Engineer: What surface does this antibody Fv cover?

Analyst: It covers a patch of strands, loops and helices on a YlxR domain-containing protein from Mycoplasmatota, with both hydrophobic and charged side chains. The structures are predictions, and every verdict on binding comes from scoring their interfaces, not from measurement.

Engineer: The target sequence is: MNEKNNYSRKCVVTNKIFPIDELIRFDYNKIENKVTLDLEKNKKGRGCYLLNNQELWTIFFSKKCLNRSFKTNLSSKDYEVLYKELEEVLWRKKQTE

The starting antibody is: VH: QVQLQETGGGLVQPGASMKLSCKASGFTDTTHPIYWVRQRPGQGLEWVAWILLSSGTTDYNDKVKGRATITRDTSSNTAYLQMSSLTSEDTAVYYCARSQSGKDYWGQGTTVTVSS VL: DIVLTQTPLTLPVSPGQRATISCRASQSDPADDDLLLQWYQQKPGQPPKLLVYWLNKLASGVPARFSGSGSGTDFTLTIHPVEPEDFATYFCQQRETLVLTFGGGTKLEIK

Backbone model:
């Protein structure tokens, strides 16, 4: 395996450290003031990380953890878009398995 | 088929150690923990510890910190719970469990009896 | 630490009637009313069985006579009508992050 899979980050909900391949990355582009889901973990903005555990997704979105982490004011609609994108990833994984 | 199976229970002396095993089979998701939950005779359920099999990340109930260690064998998808300095308060059925979005998987439990 | 207090400890009911089991949390999450609150059924000699997850969603195969509700610190499991196979012990469970907290249980007994 390569060096990419050997680093770790803190999950914003649990405050515990996990290997990067167990985490979902959200990217904040400060210039555009835009938060996006970074599935490939190759975007250059500031990162916020969430353990890929659907029970924690509810906490993450309800507490608006991205607003606190990035010091920005994302709307409920912004969160709905991100949540639907995450659900699509999970649904697609079930279809291919 | 998703399945969890506990082994390693039995009769132990006070002050001794035990090591329980939880074999997980059929799981493809590595980011939901394996939980150890125990139930004392005639009483309710108590979380003991959890581990993520992929990373080895753990957490423990304060009541068992310092004498509990949870470990893993990634090649066999097995989690281990080792506890030392056992007392009668540790007599219980020990379950391993995994929860994922409204789907719970529980083993049948293994009984540990700490007799004086 | 969150403590879950269940009432009553024992609930006698007759088949066909409504059973209501209460679970009270020692604190609440002001941003979200504990969407991870769950209910389990346990019969003697068996592991717990998930009935309700994330406050009010029925687990697969659970009959519609079970329902969960509540907000803040006060949560309920309702069984209506009670069937003979429902006599068991019921536990509420709350998850704060990955830590599990269980209530003390309510034994549903035939009256």
């Amino acid at each position: 395996m390569n060096e990419k899979n050997n680093y770790s980050r803190k999950c914003v909900v649990t405050n515990k450290i996990f290997p990067i391949d167990e985490l979902i990355r959200f990217d904040y582009n400060k210039i555009e003031n835009k938060v996006t889901l970074d599935l490939e973990k190759n975007k250059k903005g500031r990162g916020c990380y969430l353990l890929n555990n659907q029970e924690l997704w509810t906490i993450f979105f309800s507490k608006k953890c991205l607003n606190r982490s990035f010091k920005t004011n994302l709307s409920s609609k912004d969160y709905e878009v991100l949540y639907k994108e995450l659900e699509e990833v999970l649904w697609r994984k079930k279809q291919t398995e | 088929q998703v399945q969890l199976q506990e082994t390693g229970g039995g009769l132990v002396q006070p002050g001794a150690s035990m090591k329980l095993s939880c074999k997980a089979s059929g799981f493809t998701d590595t980011t939901h923990p394996i939980y150890w939950v125990r139930q004392r005779p005639g009483q309710g359920l108590e979380w003991v510890a959890w581990i993520l099999l992929s990373s080895g990340t753990t957490d423990y109930n304060d009541k068992v910190k310092g004498r509990a260690t949870i470990t893993r064998d990634t090649s066999s998808n097995t989690a281990y719970l080792q506890m030392s300095s056992l007392t009668s308060e540790d007599t219980a059925v020990y379950y391993c469990a995994r929860s994922q979005s409204g789907k719970d998987y529980w083993g049948q439990g293994t009984t540990v009896t700490v007799s004086s | 630490d969150i403590v879950l207090t269940q009432t009553p400890l024992t609930l006698p009911v007759s088949p066909g009637q409504r059973a209501t089991i209460s679970c009270r949390a020692s604190q609440s999450d002001p941003a979200d009313d504990d969407l991870l609150l769950q209910w389990y059924q346990q019969k003697p000699g068996q592991p717990p069985k998930l009935l309700v997850y994330w406050l009010n969603k029925l687990a697969s195969g659970v009959p519609a006579r079970f329902s969960g509700s509540g907000s803040g610190t006060d949560f309920t499991l309702t069984i209506h009508p009670v069937e003979p196979e429902d006599f068991a012990t019921y536990f509420c469970q709350q998850r704060e992050t990955l830590v599990l907290t269980f209530g003390g249980g309510t034994k549903l007994e035939i009256k």

Numbering is sequential along each chain. H: and L: mark the heavy and light chains, and target residues have no prefix. What does L:R95Y in CDR-L3 do?

Analyst: It is predicted to diminish binding, so it is dropped. The arginine packs against target E55 and forms a salt bridge with it. Tyrosine cannot supply that charge, which may be why the variant has no reliable pose.

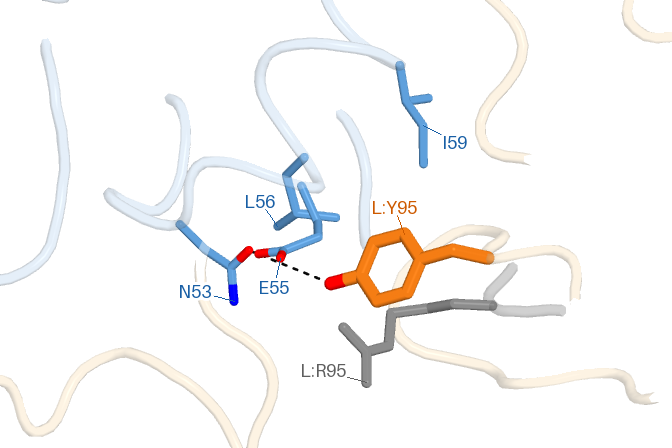
L:R95Y near N53, E55, L56 and I59, with the old side chain gray, the new one orange and target residues blue. Here and below, any dashes link polar atoms that lie close in one sampled model; the text follows the consensus of the predictions, so the two can differ.

Engineer: And H:T30S/H:S101V?

Analyst: Computed binding goes up, and this becomes the parent sequence. In CDR-H3, valine trades serine's hydrogen bond to Q54 for packing against helical Q54 and E55. Position H:30 makes no steady contact either way, so valine is the likelier cause, though the trial does not isolate it.

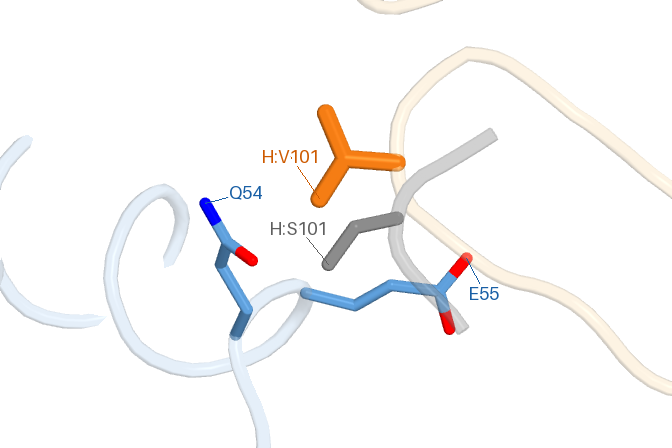
H:S101V beside Q54 and E55.

Engineer: How does H:T31V/L:D29Y/L:T97I fare?

Analyst: It scores below the parent sequence and is discarded. H:T31 in CDR-H1 rests on E22 and hydrogen-bonds with the loop at N52 and N53, L:T97 lies against T14, and L:D29 only grazes K63. Valine lacks threonine's hydroxyl, a plausible cost, but the new pose is too uncertain to apportion blame.

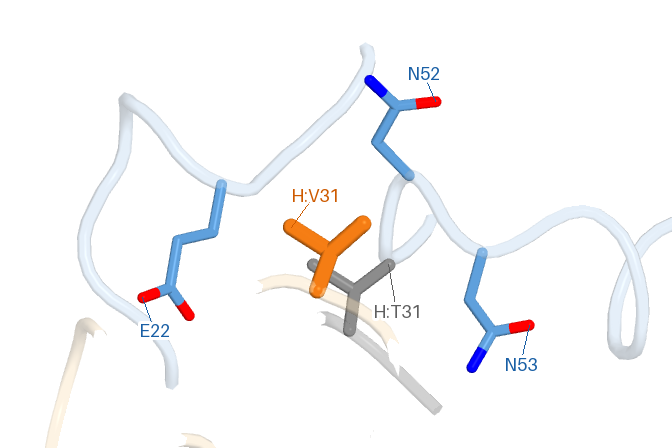
H:T31V with E22, N52 and N53.

Engineer: What about H:L52N/H:S55R/L:L35F?

Analyst: That is a large predicted loss, with no trustworthy pose. In CDR-H2, H:L52 covers F18 and L51, while H:S55 sits against P19 and hydrogen-bonds to E22. Asparagine may suit the hydrophobic patch poorly, and arginine may be too bulky despite its complementary charge. L:L35 has no stable contact to lose.

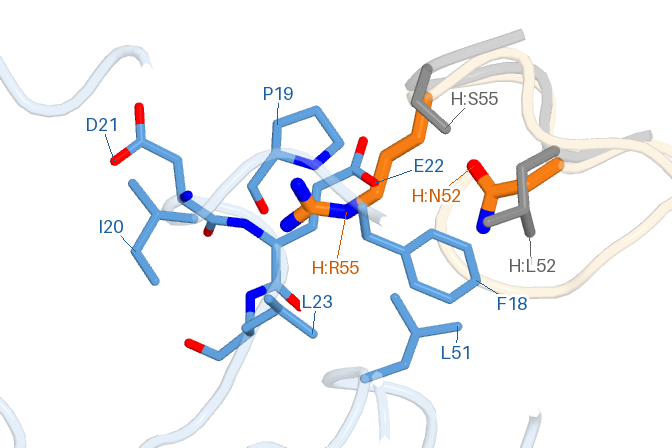
H:S55R/H:L52N laid onto the earlier pose, near F18, P19, E22 and L51.

Engineer: What happens with L:L98F alone?

Analyst: It is predicted to be damaging, so leucine stays. This CDR-L3 residue packs against T14 and L56. A rigid ring may fit there less well, although the variant's placement is unreliable.

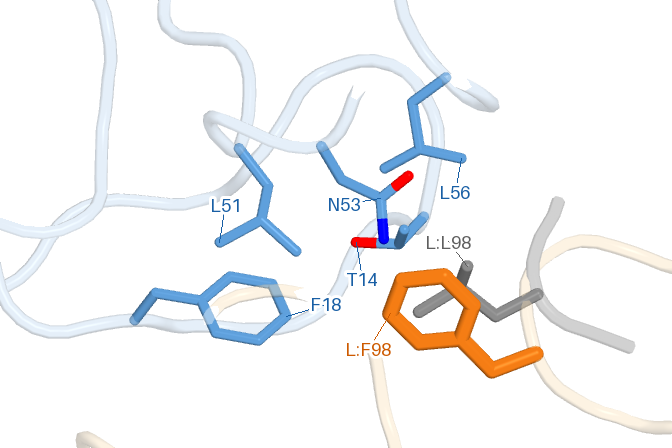
L:L98F among T14, F18, L51, N53 and L56.

Engineer: And H:S55A/H:D59T, both in CDR-H2?

Analyst: Computed binding falls sharply, and the pair is dropped. The mutations remove the serine hydroxyl facing E22 and the charge that pairs with K16 on a target strand. Either could matter, and no dependable pose emerges to distinguish them.

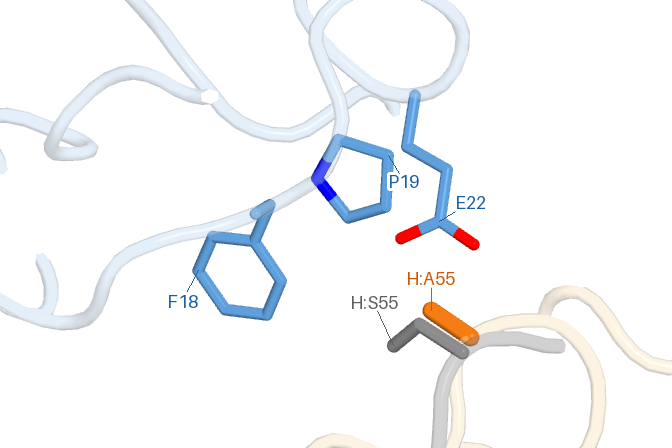
H:S55A laid onto the earlier pose, beside F18, P19 and E22.

Engineer: Where does H:H32Y/H:T57V land?

Analyst: It is predicted to boost binding and becomes the parent sequence. Histidine hydrogen-bonds to N53 and packs against it. Tyrosine keeps the packing, reaches E55 and hydrogen-bonds to the Q54 backbone instead. Valine extends the F18 contact at H:57 to K16, and the H:V101 backbone gains a hydrogen bond to E55. Both mutations may contribute.

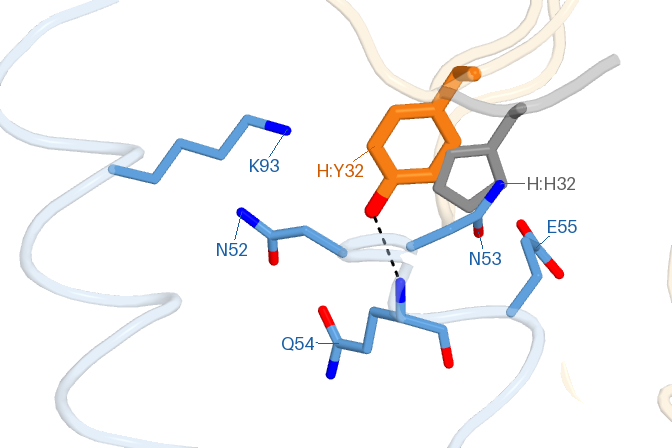
H:H32Y alongside N52, N53, Q54 and E55.

Engineer: What does L:A31D/L:L98F give?

Analyst: A predicted loss, so neither is kept. In CDR-L1, aspartate replaces a glancing contact with S62 by a salt bridge to R68. Phenylalanine adds L51 and N53 to leucine's partners, but the H:V101 backbone bond to E55 disappears. More contacts need not mean a better fit.

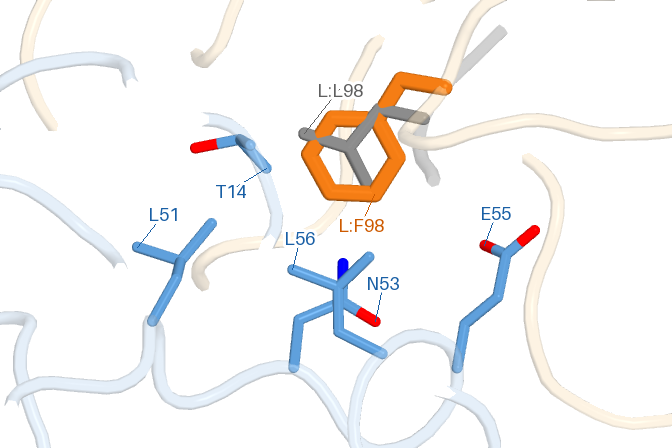
L:L98F with T14, L51, N53, E55 and L56.

Engineer: And H:L52I/L:A31D?

Analyst: The pair is predicted to be tolerated, without displacing the parent sequence. Isoleucine keeps F18 but loses L51, and aspartate now just brushes K63. This hints that phenylalanine causes the previous trial's loss.

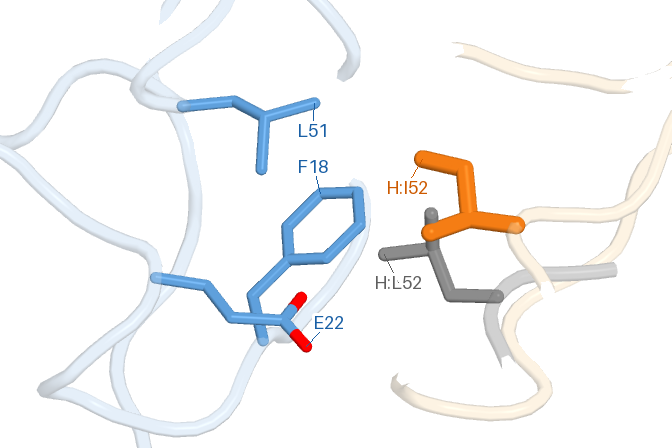
H:L52I near F18, E22 and L51.

Engineer: How about H:Q100E in CDR-H3?

Analyst: Computed binding holds about level, and glutamine stays. Both side chains only skim E55, perhaps too loosely for the added negative charge to matter.

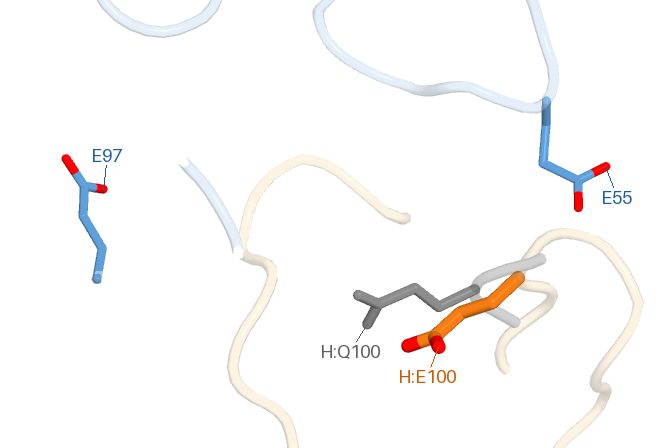
H:Q100E with target E55 and E97.

Engineer: And H:T58I in CDR-H2?

Analyst: It scores about even with the parent sequence and is not adopted. Both residues hydrogen-bond to K16 through their backbone, which likely makes the side chain unimportant.

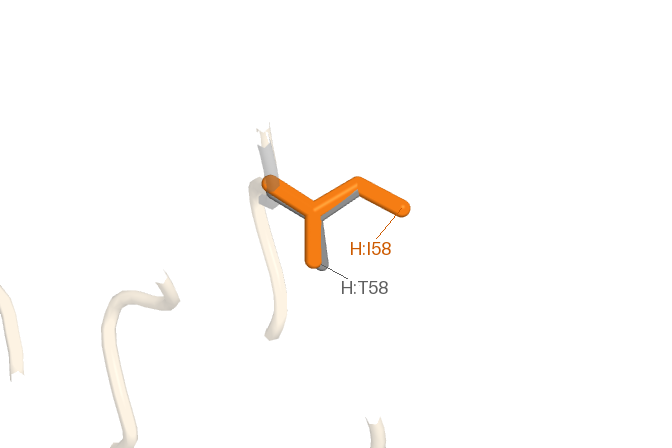
H:T58I, with no target residue close enough to draw.

Engineer: What comes of H:Y32H/L:T97L?

Analyst: It is predicted to diminish binding greatly, and the parent sequence stands. The reversion removes the tyrosine spanning N53 to E55, while leucine enlarges the side chain against loop residues V13 and T14. The pose becomes uncertain. Earlier designs accommodate histidine, so leucine may share the blame.

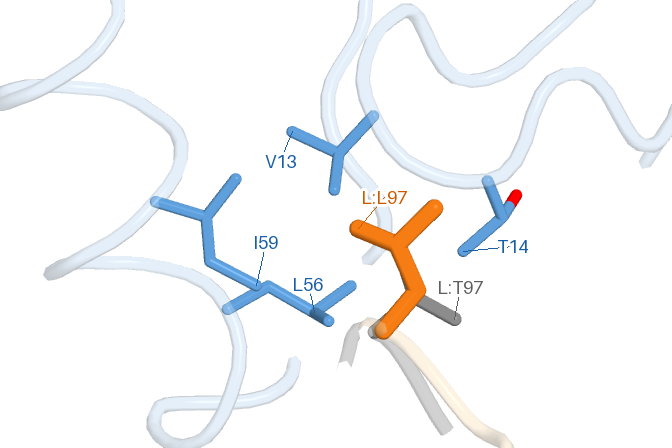
L:T97L laid onto the earlier pose, near V13, T14, L56 and I59.

Engineer: What about H:S54R/H:D59N?

Analyst: It scores far below the parent sequence and is set aside. H:S54 in CDR-H2 hydrogen-bonds to E22, where arginine may not fit, and asparagine cannot preserve the salt bridge with K16. Without a credible pose, both explanations remain tentative.

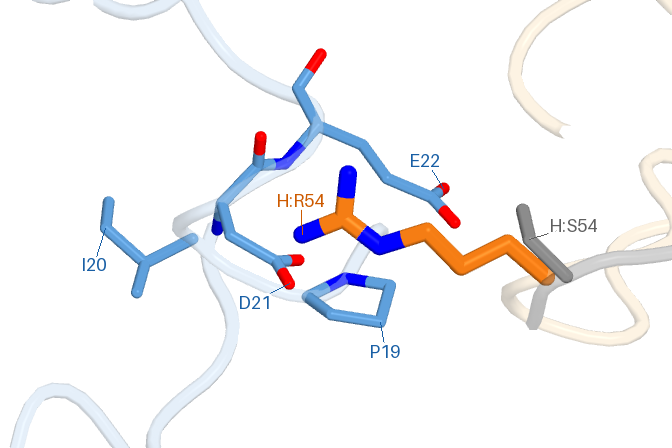
H:S54R laid onto the earlier pose, beside P19, I20, D21 and E22.

Engineer: And H:L52I/L:D29V/L:L35K?

Analyst: This is a predicted gain, and all three carry forward. Isoleucine again holds F18 without L51. In CDR-L1, valine gives up a faint contact with K63 and lysine grazes T58, while L:E96 newly packs against I59. The earlier neutral trial with H:L52I points toward the light-chain mutations, but the contacts offer no clear explanation.

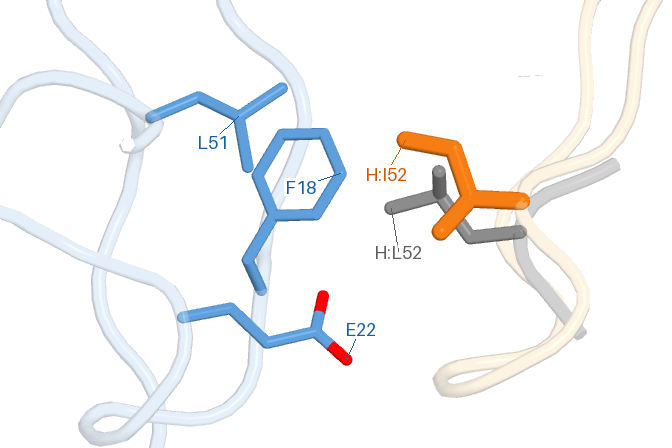
H:L52I with F18, E22 and L51.

Engineer: What does H:D104S in CDR-H3 do?

Analyst: It is predicted to be advantageous and joins the parent sequence. Neither residue steadily touches the target, yet H:S99 gains a hydrogen bond to E55 and H:T31 packs against N52, while L:E96 leaves I59. The effect seems indirect, perhaps through the shape of the loop.

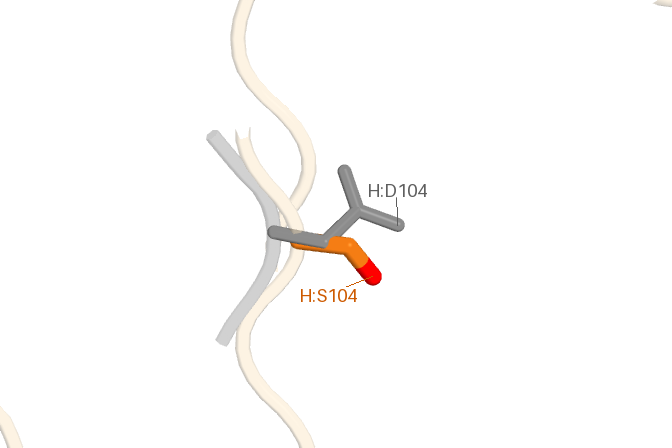
H:D104S, with no target residue near enough to show.

Engineer: How does H:S54W/L:D32Y/L:L36I compare?

Analyst: Computed binding goes down steeply, so it is discarded. Tryptophan forfeits the hydrogen bond to E22 and hardly meets it. In CDR-L1, packing by L:32 on S62 and by L:36 on T58 and I59 dwindles to light touches. H:Y32 picks up E55, but the fit appears looser on both chains.

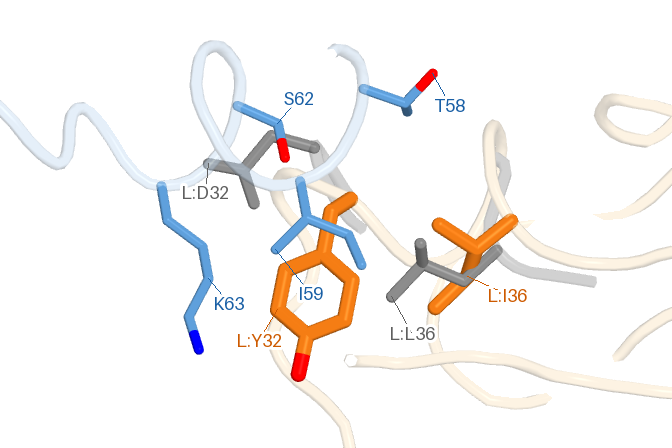
L:D32Y/L:L36I near T58, I59, S62 and K63, with the old binder laid onto the new pose.

Engineer: And H:D59L/L:L98F?

Analyst: A large predicted loss, with no convincing pose, so neither is retained. Leucine removes the charge paired with K16, and phenylalanine again replaces the leucine against T14 and L56. Every trial containing either a replacement of H:D59 or L:L98F scores lower, though only L:L98F appears alone.

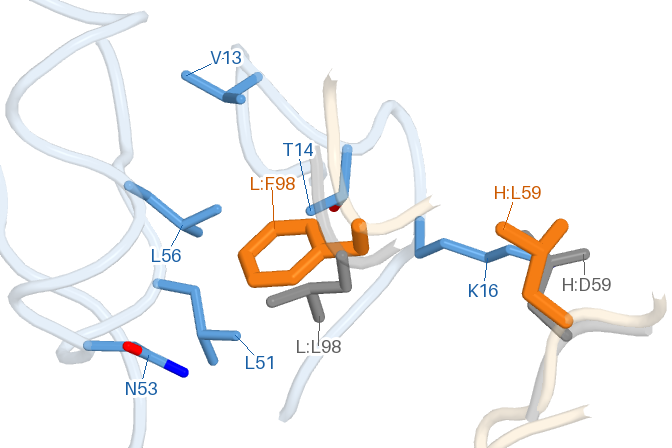
H:D59L/L:L98F laid onto the earlier pose, near T14, K16, L51 and L56.

Engineer: Which design comes out best overall?

Analyst: The one carrying H:T30S/H:H32Y/H:L52I/H:T57V/H:S101V/H:D104S/L:D29V/L:L35K. Its predicted binding is far above that of the start, and its interface is modelled with confidence.

Its sequence is: VH: QVQLQETGGGLVQPGASMKLSCKASGFTDSTYPIYWVRQRPGQGLEWVAWIILSSGVTDYNDKVKGRATITRDTSSNTAYLQMSSLTSEDTAVYYCARSQVGKSYWGQGTTVTVSS VL: DIVLTQTPLTLPVSPGQRATISCRASQSVPADDDKLLQWYQQKPGQPPKLLVYWLNKLASGVPARFSGSGSGTDFTLTIHPVEPEDFATYFCQQRETLVLTFGGGTKLEIK

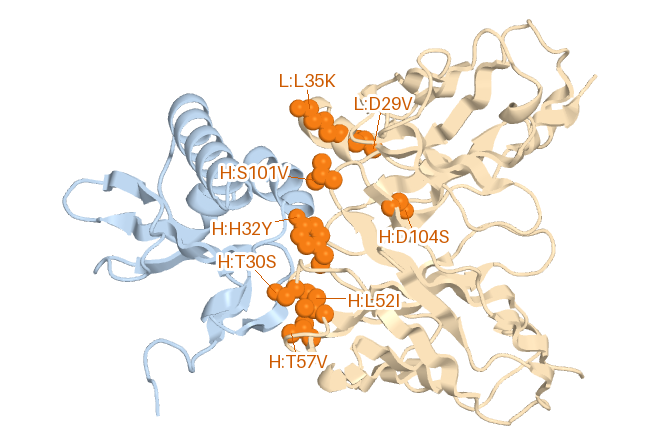
The final complex, with the target pale blue, the binder pale orange and side chains that differ from the start as orange spheres.

Engineer: So what does this target want from a binder?

Analyst: The predictions favor paired charges: L:R95 with E55, H:D59 with K16 and, in the final model, L:D33 with K63. They favor small hydroxyl side chains at H:S54 and H:S55 facing E22, and at H:T31 by N52. Aliphatic residues supply the packing, with H:I52 and H:V57 on F18, H:V101 on Q54 and E55, L:L36 on T58 and I59, and L:L98 on T14 and L56. Tyrosine suits H:32, where it reaches the Q54 backbone.

They disfavor removing the charges at L:95 and H:59, adding bulk beside E22, enlarging L:T97 and putting phenylalanine at L:98. The evidence is firmest for L:95 and L:98, since the other warnings come from combined mutations.